Designing a minibinder against the 10 kDa chaperonin

The starting design is a 70-residue minibinder that lays two helices against its target, the 10 kDa chaperonin from Actinomycetes. All structures and binding effects here come from a prediction model, not from experiments.

Target: MARSEITAQPTSARDGLELSFESANADGNSVANTGQQVTVVRSSASSDRLVTQVTGGVVRGLALNDPDVTVPAGSTVVLGPWPTIYNQDDGTVHLDYDDETSLEVAVIEVG

Starting design: SSEAEILKIAREMVEIMRKMEEFLEEAMEEEPDNLEKIMKLADLGLKASSKTGEELKKLLEEAEKVFKQQ

The predicted pose of the binder on its target:
């Protein structure tokens, strides 16, 4: 089982944004992280969901905590950006879910 | 539209995170042995990646206070 990669969509300076959502993956998602990306998580669930940012972040040899975000039932939350010092070794950030069902995810490149 | 509002929020998040990153970078350059300050700034930056609006602005204010400590 492997994480599913989400490709960040570009934004135009003048045009609006049309979000391209995909279903959250059971084994999590990954995003090649530029430090200027924002992640939108949209829930159609009837209960709350938890999304965890799994970082490779180590500062001066000390590990950083992985933040959790509650996505309330039927809500949309906006996460990031993540500075690249938080990247996994392969240059990605990882998203884990306590329950991926009824979650959709879109990533946008800002700037 | 809701997409336009999301983009507005996202641009603010990127702007604020850049400022927080600058505090961390400057602390690492100017006070490389001040591990407590460096770790606090790094932790605040990571917390900020899950916040928007007033919570995010409060985290930026906290980071500025930490950065300015002797």
């Amino acid at each position: 089982m492997a994480r599913s990669e989400i490709t960040a969509q570009p934004t135009s300076a003048r045009d609006g944004l049309e979000l391209s959502f995909e279903s959250a993956n059971a084994d999590g998602n990954s995003v090649a992280n530029t430090g200027q990306q924002v992640t939108v998580v949209r829930s159609s669930a009837s209960s709350d969901r938890l999304v965890t940012q799994v970082t490779g972040g180590v500062v001066r040899g000390l590990a950083l905590n992985d933040p959790d975000v509650t996505v309330p039932a039927g809500s949309t939350v906006v996460l990031g950006p993540w500075p690249t010092i938080y990247n996994q070794d392969d240059g990605t950030v990882h998203l884990d879910y306590d329950d991926e069902t009824s979650l959709e995810v879109a990533v946008i490149e800002v700037g | 539209s809701s997409e336009a509002e999301i983009l507005k929020i996202a641009r603010e998040m990127v702007e604020i995170m850049r400022k927080m990153e600058e505090f961390l970078e400057e602390a690492m350059e100017e006070e490389p042995d001040n591990l407590e300050k460096i770790m606090k700034l790094a932790d605040l930056g990571l917390k900020a990646s899950s916040k928007t609006g007033e919570e995010l602005k409060k985290l930026l204010e906290e980071a500025e206070k930490v950065f300015k400590q002797q």

Helix 1 runs from the target's T11 and L19, across its V38 and V40, to the stretch from V78 to P83. Helix 2 covers the target's V59, L62, L64, P67 and Y86, and places the binder's S49 beside the target's Q53, G80 and W82. Every replacement below is in the binder, and each design is compared with the baseline, the best design up to that point.

1. What does D43A do in helix 2, where the aspartate only grazes the target's N65? It is predicted to be neutral, and the baseline stays. The alanine has no lasting contact with the target, which suggests that this position contributes little.

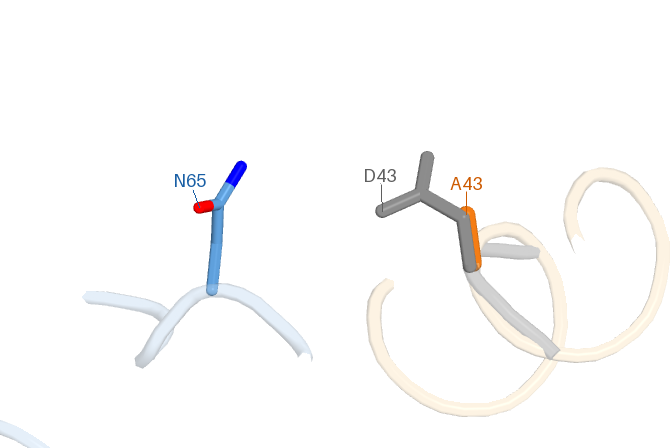
D43A beside the target's N65, with the old side chain in gray, the new one in orange and target residues in blue. In every panel, a dashed line is a polar contact in that particular model; some don't hold up in repeat predictions, and the text doesn't count them.

2. How does M39W fare in helix 2, where the methionine rests on the target's V59 and L62? The result is a predicted gain, and this design becomes the baseline. The tryptophan lies against the target's L62 and L64 and hydrogen-bonds to the backbone of A63. Its broad ring probably suits this nonpolar patch.

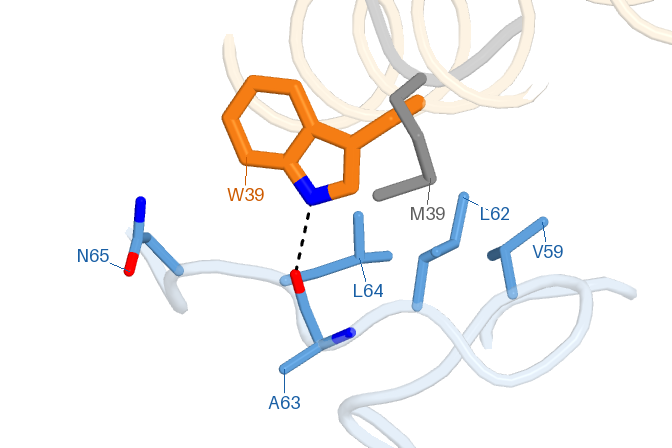
M39W with the target's V59, L62, A63 and L64.

3. What follows from M28R with L41V? In helix 1, M28 touches the target's R60 and I85, while L41 in helix 2 just brushes its Y86. The pair is predicted to be deleterious and is dropped. The valine remains marginal, and the arginine keeps only a faint contact with I85. A positive charge near the target's R60 may be unfavorable, though the two replacements are not tested separately.

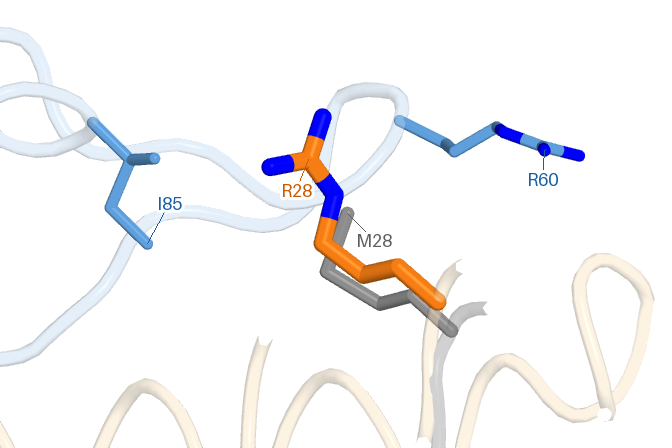
M28R near the target's R60 and I85.

4. What happens with M13K and T52S? M13 in helix 1 covers the target's V78, L79 and G80, and the loop residue T52 scarcely reaches V78. By the model, this design is more likely to bind, so both replacements enter the baseline. The lysine lies along the target's V78, G80 and P81 and hydrogen-bonds to the backbone of V78 and G80, while the serine makes no stable contact. Lysine's long chain and polar tip may suit this exposed backbone, but the credit belongs to the pair.

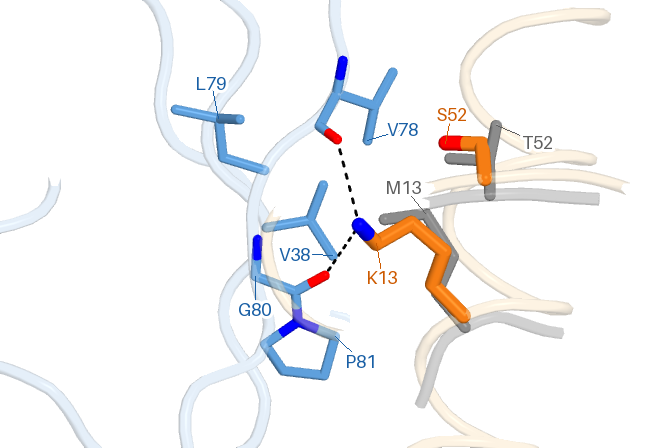
M13K and T52S with the target's V78, L79, G80 and P81.

5. How do L7W and M28D affect helix 1? L7 currently touches the target's L17, and M28 its R60 and I85. Together they bring a predicted gain, and both are carried forward. The tryptophan spreads over the target's T11, L17, L19 and I108 and hydrogen-bonds to the L17 backbone, while the aspartate forms a salt bridge with R60. Fuller nonpolar coverage, complementary charge or both could be responsible.

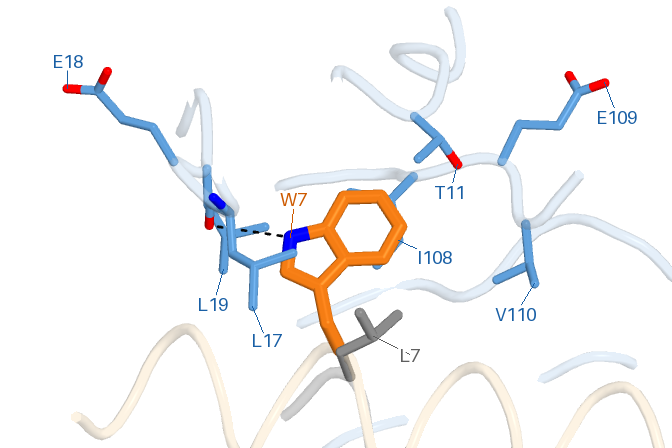
L7W among the target's T11, L17, L19 and I108.

6. What comes of L24A with G45E? L24 in helix 1 lightly touches the target's P83 and I85, and G45 in helix 2 grazes P83. The predicted loss is large, and neither is kept. The alanine loses touch with the target. The glutamate meets the target's P83 and hydrogen-bonds to Y86, but the binder's E21 loses its hydrogen bonds to the target's T84. Crowding at position 45 or lost support at 24 may outweigh the new bond.

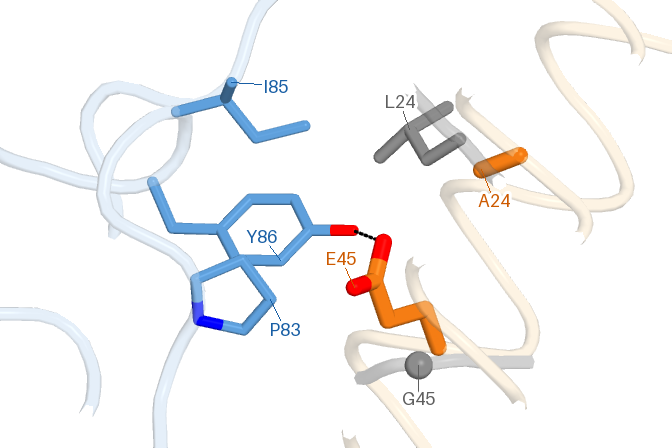
G45E and L24A near the target's P83, I85 and Y86.

7. What is the effect of W39M, which removes the ring lying on the target's L62 and L64? The model sees no clear change, so the baseline keeps W39. The methionine returns to the target's V59 and L62. Given the predicted gain in design 2, tryptophan's advantage seems to depend on the rest of the binder, and the contacts do not show why.

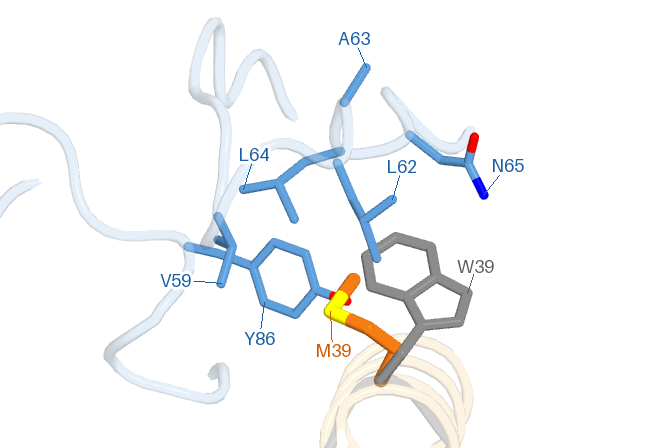
W39M with the target's V59, L62 and L64.

8. How does the binder respond to D28M with W39Q? D28 holds the salt bridge to the target's R60, and W39 covers its L62 and L64. This design is less likely to bind, by the model, and is set aside. The methionine touches R60 and I85 without pairing charges, and the glutamine keeps L62 and bonds to the target's A63 backbone but misses L64. Losing the bridge or putting a polar group on a nonpolar patch could each contribute.

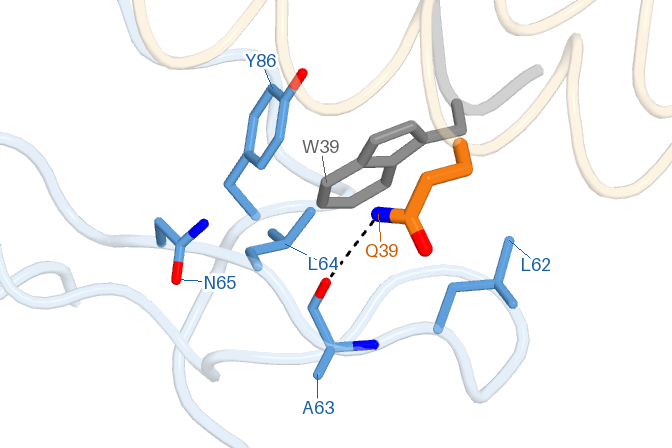
W39Q beside the target's L62, A63 and L64.

9. What do E3K and L46Y bring? E3 in helix 1 touches the target's E18 and L19 and bonds to the L19 backbone, while L46 in helix 2 sits on its P67 and Y86. The pair is predicted to be neutral, leaving the baseline unchanged. The lysine trades L19 for a salt bridge with E18. The tyrosine adds the target's Q53, L64 and W82, with hydrogen bonds to Q53 and the P67 backbone. Extra contacts need not mean a predicted gain.

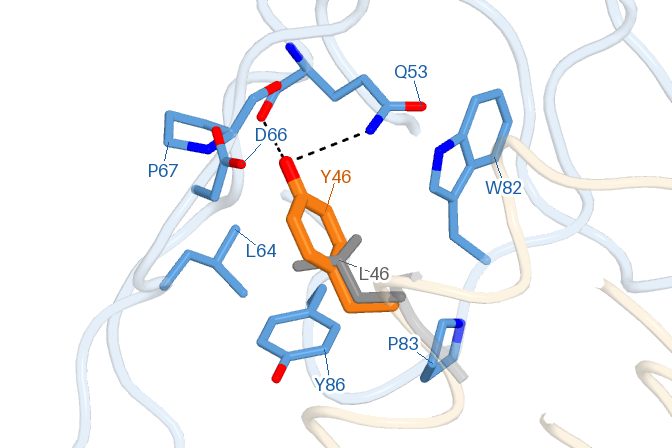
L46Y among the target's Q53, L64, P67, W82 and Y86.

10. Where do V14A and L46P lead? V14 in helix 1 meets the target's Q36, P81 and V110, and L46 its P67 and Y86. They are predicted to be strongly deleterious and are discarded. The alanine retains only V110, whereas the proline keeps the leucine's partners. Proline lacks the backbone NH that a helix needs, so it may distort helix 2, and the smaller residue at 14 may add to the cost.

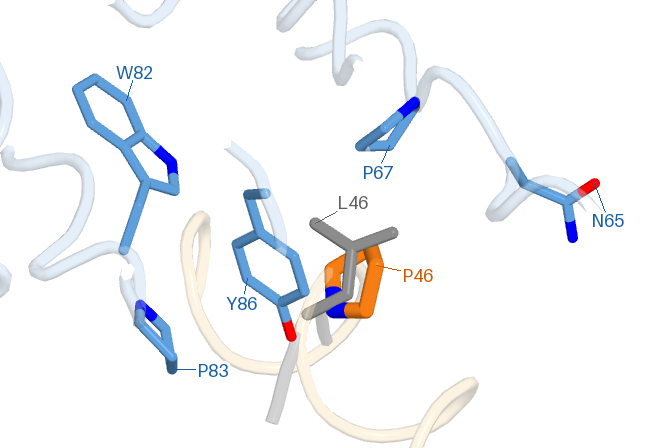
L46P near the target's P67 and Y86.

11. What about W7Y with L46F? W7 spans the target's T11, L17, L19 and I108, and L46 contacts its P67 and Y86. Predicted binding is about the same, and the baseline stands. The tyrosine keeps only T11, while the phenylalanine adds the target's Q53 and W82. As in design 9, position 46 appears to have room for a ring, although opposing effects could be cancelling.

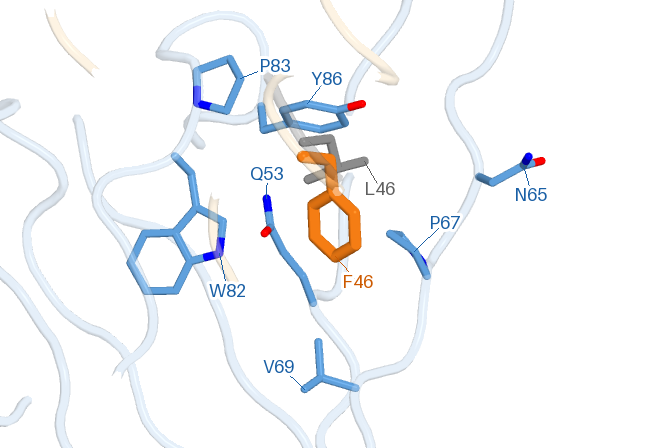
L46F among the target's Q53, P67, W82 and Y86.

12. How does W7Y fare alongside M17F? W7 occupies the target's patch around L17, and M17 in helix 1 lies over its P81 and P83. A large predicted loss rules the pair out. Both new rings keep their predecessors' contacts, but the binder's K13 no longer lies against the target's V78, L79 and G80. Since design 11 tolerates W7Y, the rigid phenylalanine is the likelier cause, though it is never tried alone.

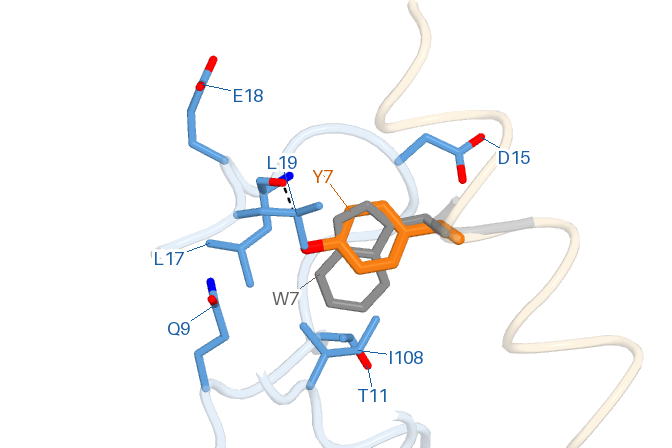
W7Y with the target's T11, L17, L19 and I108.

13. What results from E21R with S50D? E21 in helix 1 hydrogen-bonds to the side chain and backbone of the target's T84, and S50 in helix 2 touches its V69. The model predicts a loss, so the baseline is retained. The arginine leaves T84 for the target's P83, and the aspartate lies against P67 and V69. Placing a charge on those nonpolar residues may be costly, as may the change at 21.

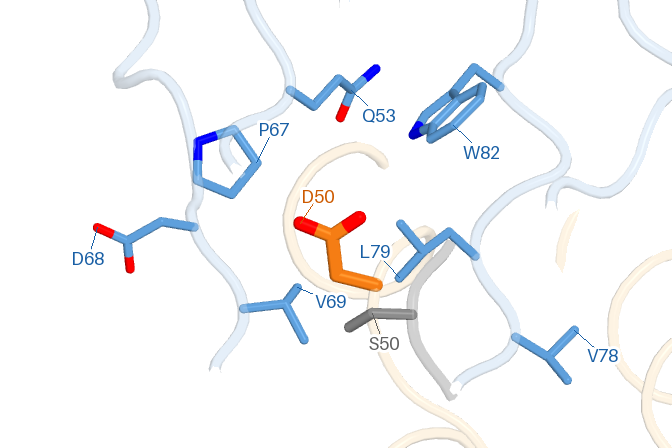
S50D beside the target's P67 and V69.

14. What does S49Y do in helix 2? The serine hydrogen-bonds to the target's Q53 and W82, and its backbone pairs with that of G80. The replacement is predicted to be deleterious and is not kept. The tyrosine preserves the backbone bond and adds contacts with the target's P67, V69 and L79, but loses the bonds to Q53 and W82. The site probably favors a small polar group over bulk.

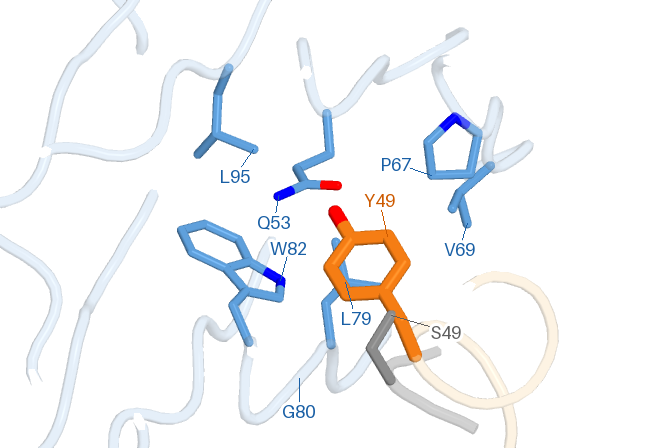
S49Y among the target's Q53, P67, V69, L79, G80 and W82.

15. What is the outcome of E3L with D28N? E3 contacts the target's E18 and L19, and D28 pairs with its R60. There is neither a clear predicted gain nor a loss, and the baseline remains. The leucine touches only L19, and the asparagine hydrogen-bonds to R60. A neutral polar partner may be enough for that arginine, and position 3 again looks permissive.

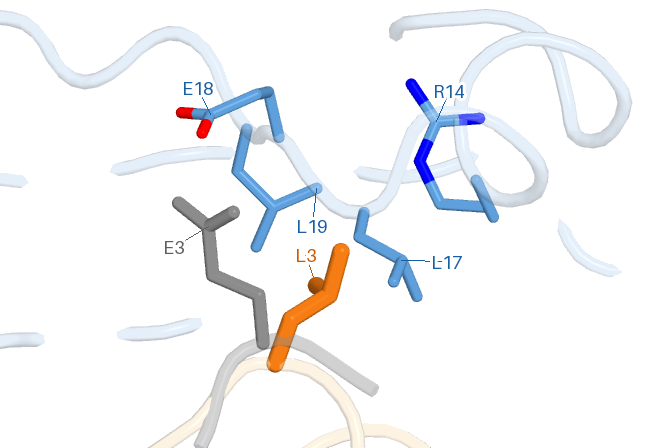
E3L near the target's E18 and L19.

16. How does S49E fare in place of the serine that bonds to the target's Q53, G80 and W82? By the model, this design is far less likely to bind, so S49 stays. The glutamate keeps bonds to G80 and W82, loses Q53 and presses against the target's P67. As with tyrosine, size is a plausible problem, perhaps compounded here by a partly buried charge.

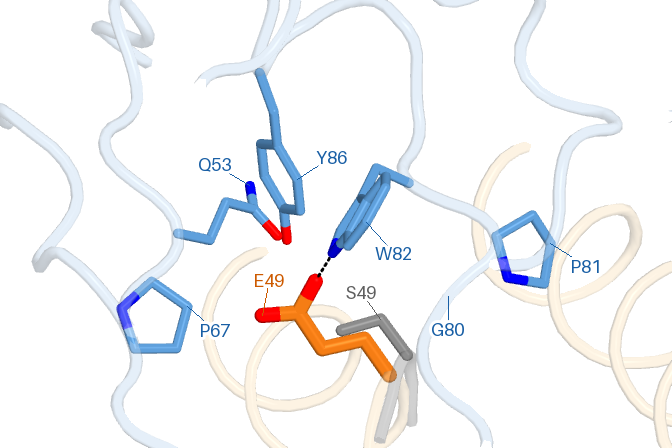
S49E with the target's Q53, P67, G80 and W82.

17. What changes with E21L and L35I? E21 bonds to the target's T84, and L35 in helix 2 leans on its R60. The combination is predicted to be neutral and is not adopted. The isoleucine stays on R60, while the new leucine moves to the target's P83. The T84 bonds therefore seem dispensable, perhaps because a nonpolar contact with the proline compensates.

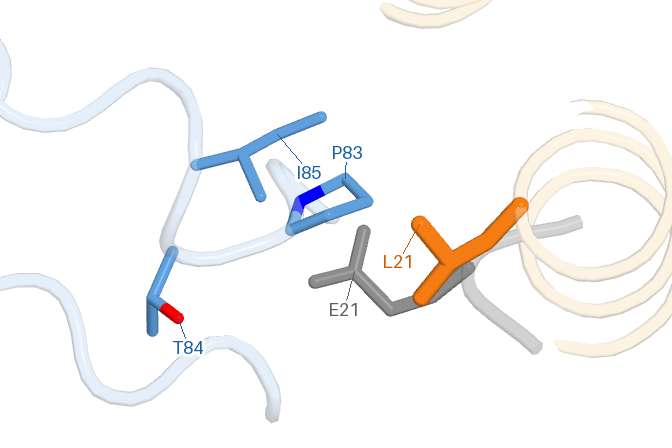
E21L near the target's P83 and T84.

18. What follows from W7L with E21Q? W7 covers the target's T11, L17, L19 and I108 and bonds to the L17 backbone, and E21 bonds to its T84. This time there is a predicted loss, and the baseline holds. The leucine reaches only T11 and L17, and the glutamine shifts to the target's P83. Losing the ring may matter, but design 11 tolerates reduced contact here, and E21Q could share the cost.

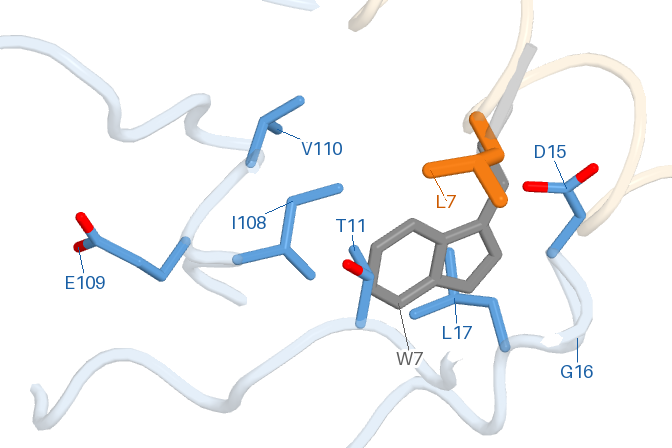
W7L with the target's T11, L17 and I108.

19. How do E3Q and K13H turn out? E3 touches the target's E18 and L19, while K13 lies along its V78, L79 and G80 and bonds to the G80 backbone. The predicted loss is large, and both are dropped. The glutamine touches E18 and bonds to the target's L17 backbone. The histidine keeps the G80 bond but otherwise rests only on V78. Because position 3 tolerates other replacements, the shorter, stiffer histidine is the stronger suspect.

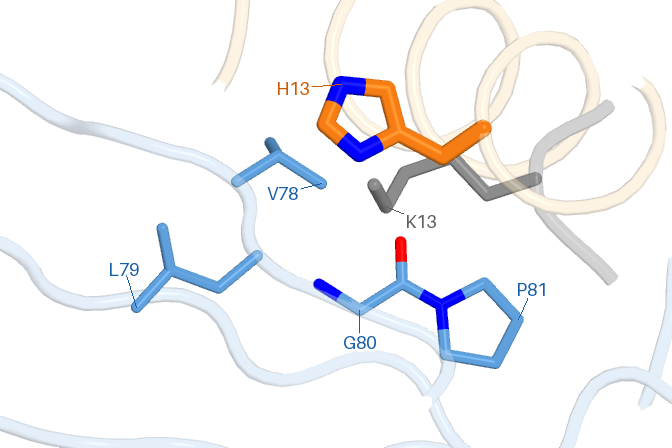
K13H beside the target's V78, L79, G80 and P81.

The best overall is design 5, which carries L7W, M13K, M28D, M39W and T52S. By the model, it is far more likely to bind than the starting design, and its interface is predicted with confidence.

Final design: SSEAEIWKIAREKVEIMRKMEEFLEEADEEEPDNLEKIWKLADLGLKASSKSGEELKKLLEEAEKVFKQQ

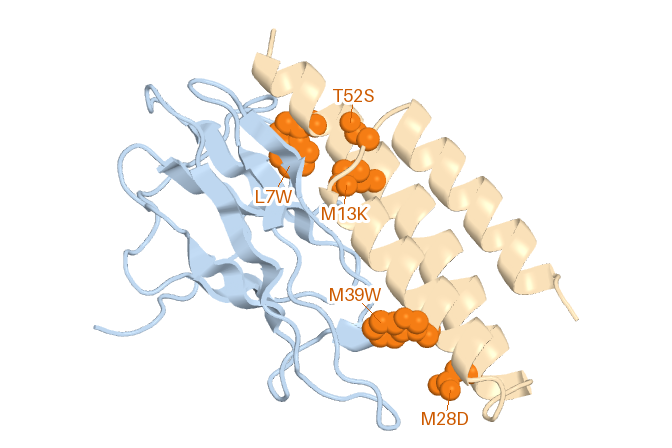
The final complex, with the target in pale blue, the binder in pale orange and the side chains that differ from the start as orange spheres.

What does this target want from a binder? Along helix 1, the predictions favor an aromatic residue at 7 for the target's patch around L17, and lysine at 13 along its V78 to G80. They also favor keeping V14 and M17 against the target's P81, and offering its R60 an aspartate or asparagine at 28. Most of these preferences are inferred from paired replacements.

Along helix 2, the predictions favor tryptophan or methionine at 39 near the target's L62, and leucine or an aromatic ring at 46 over its P67 and Y86. The clearest preference is for serine at 49, whose small hydroxyl group bonds to the target's Q53 and W82. Binder positions 3 and 43 look forgiving.

The predictions argue against bulk or negative charge at 49. Less certainly, they disfavor proline at 46, rings at 13 or 17, arginine at 28 and acidic residues at 45 or 50.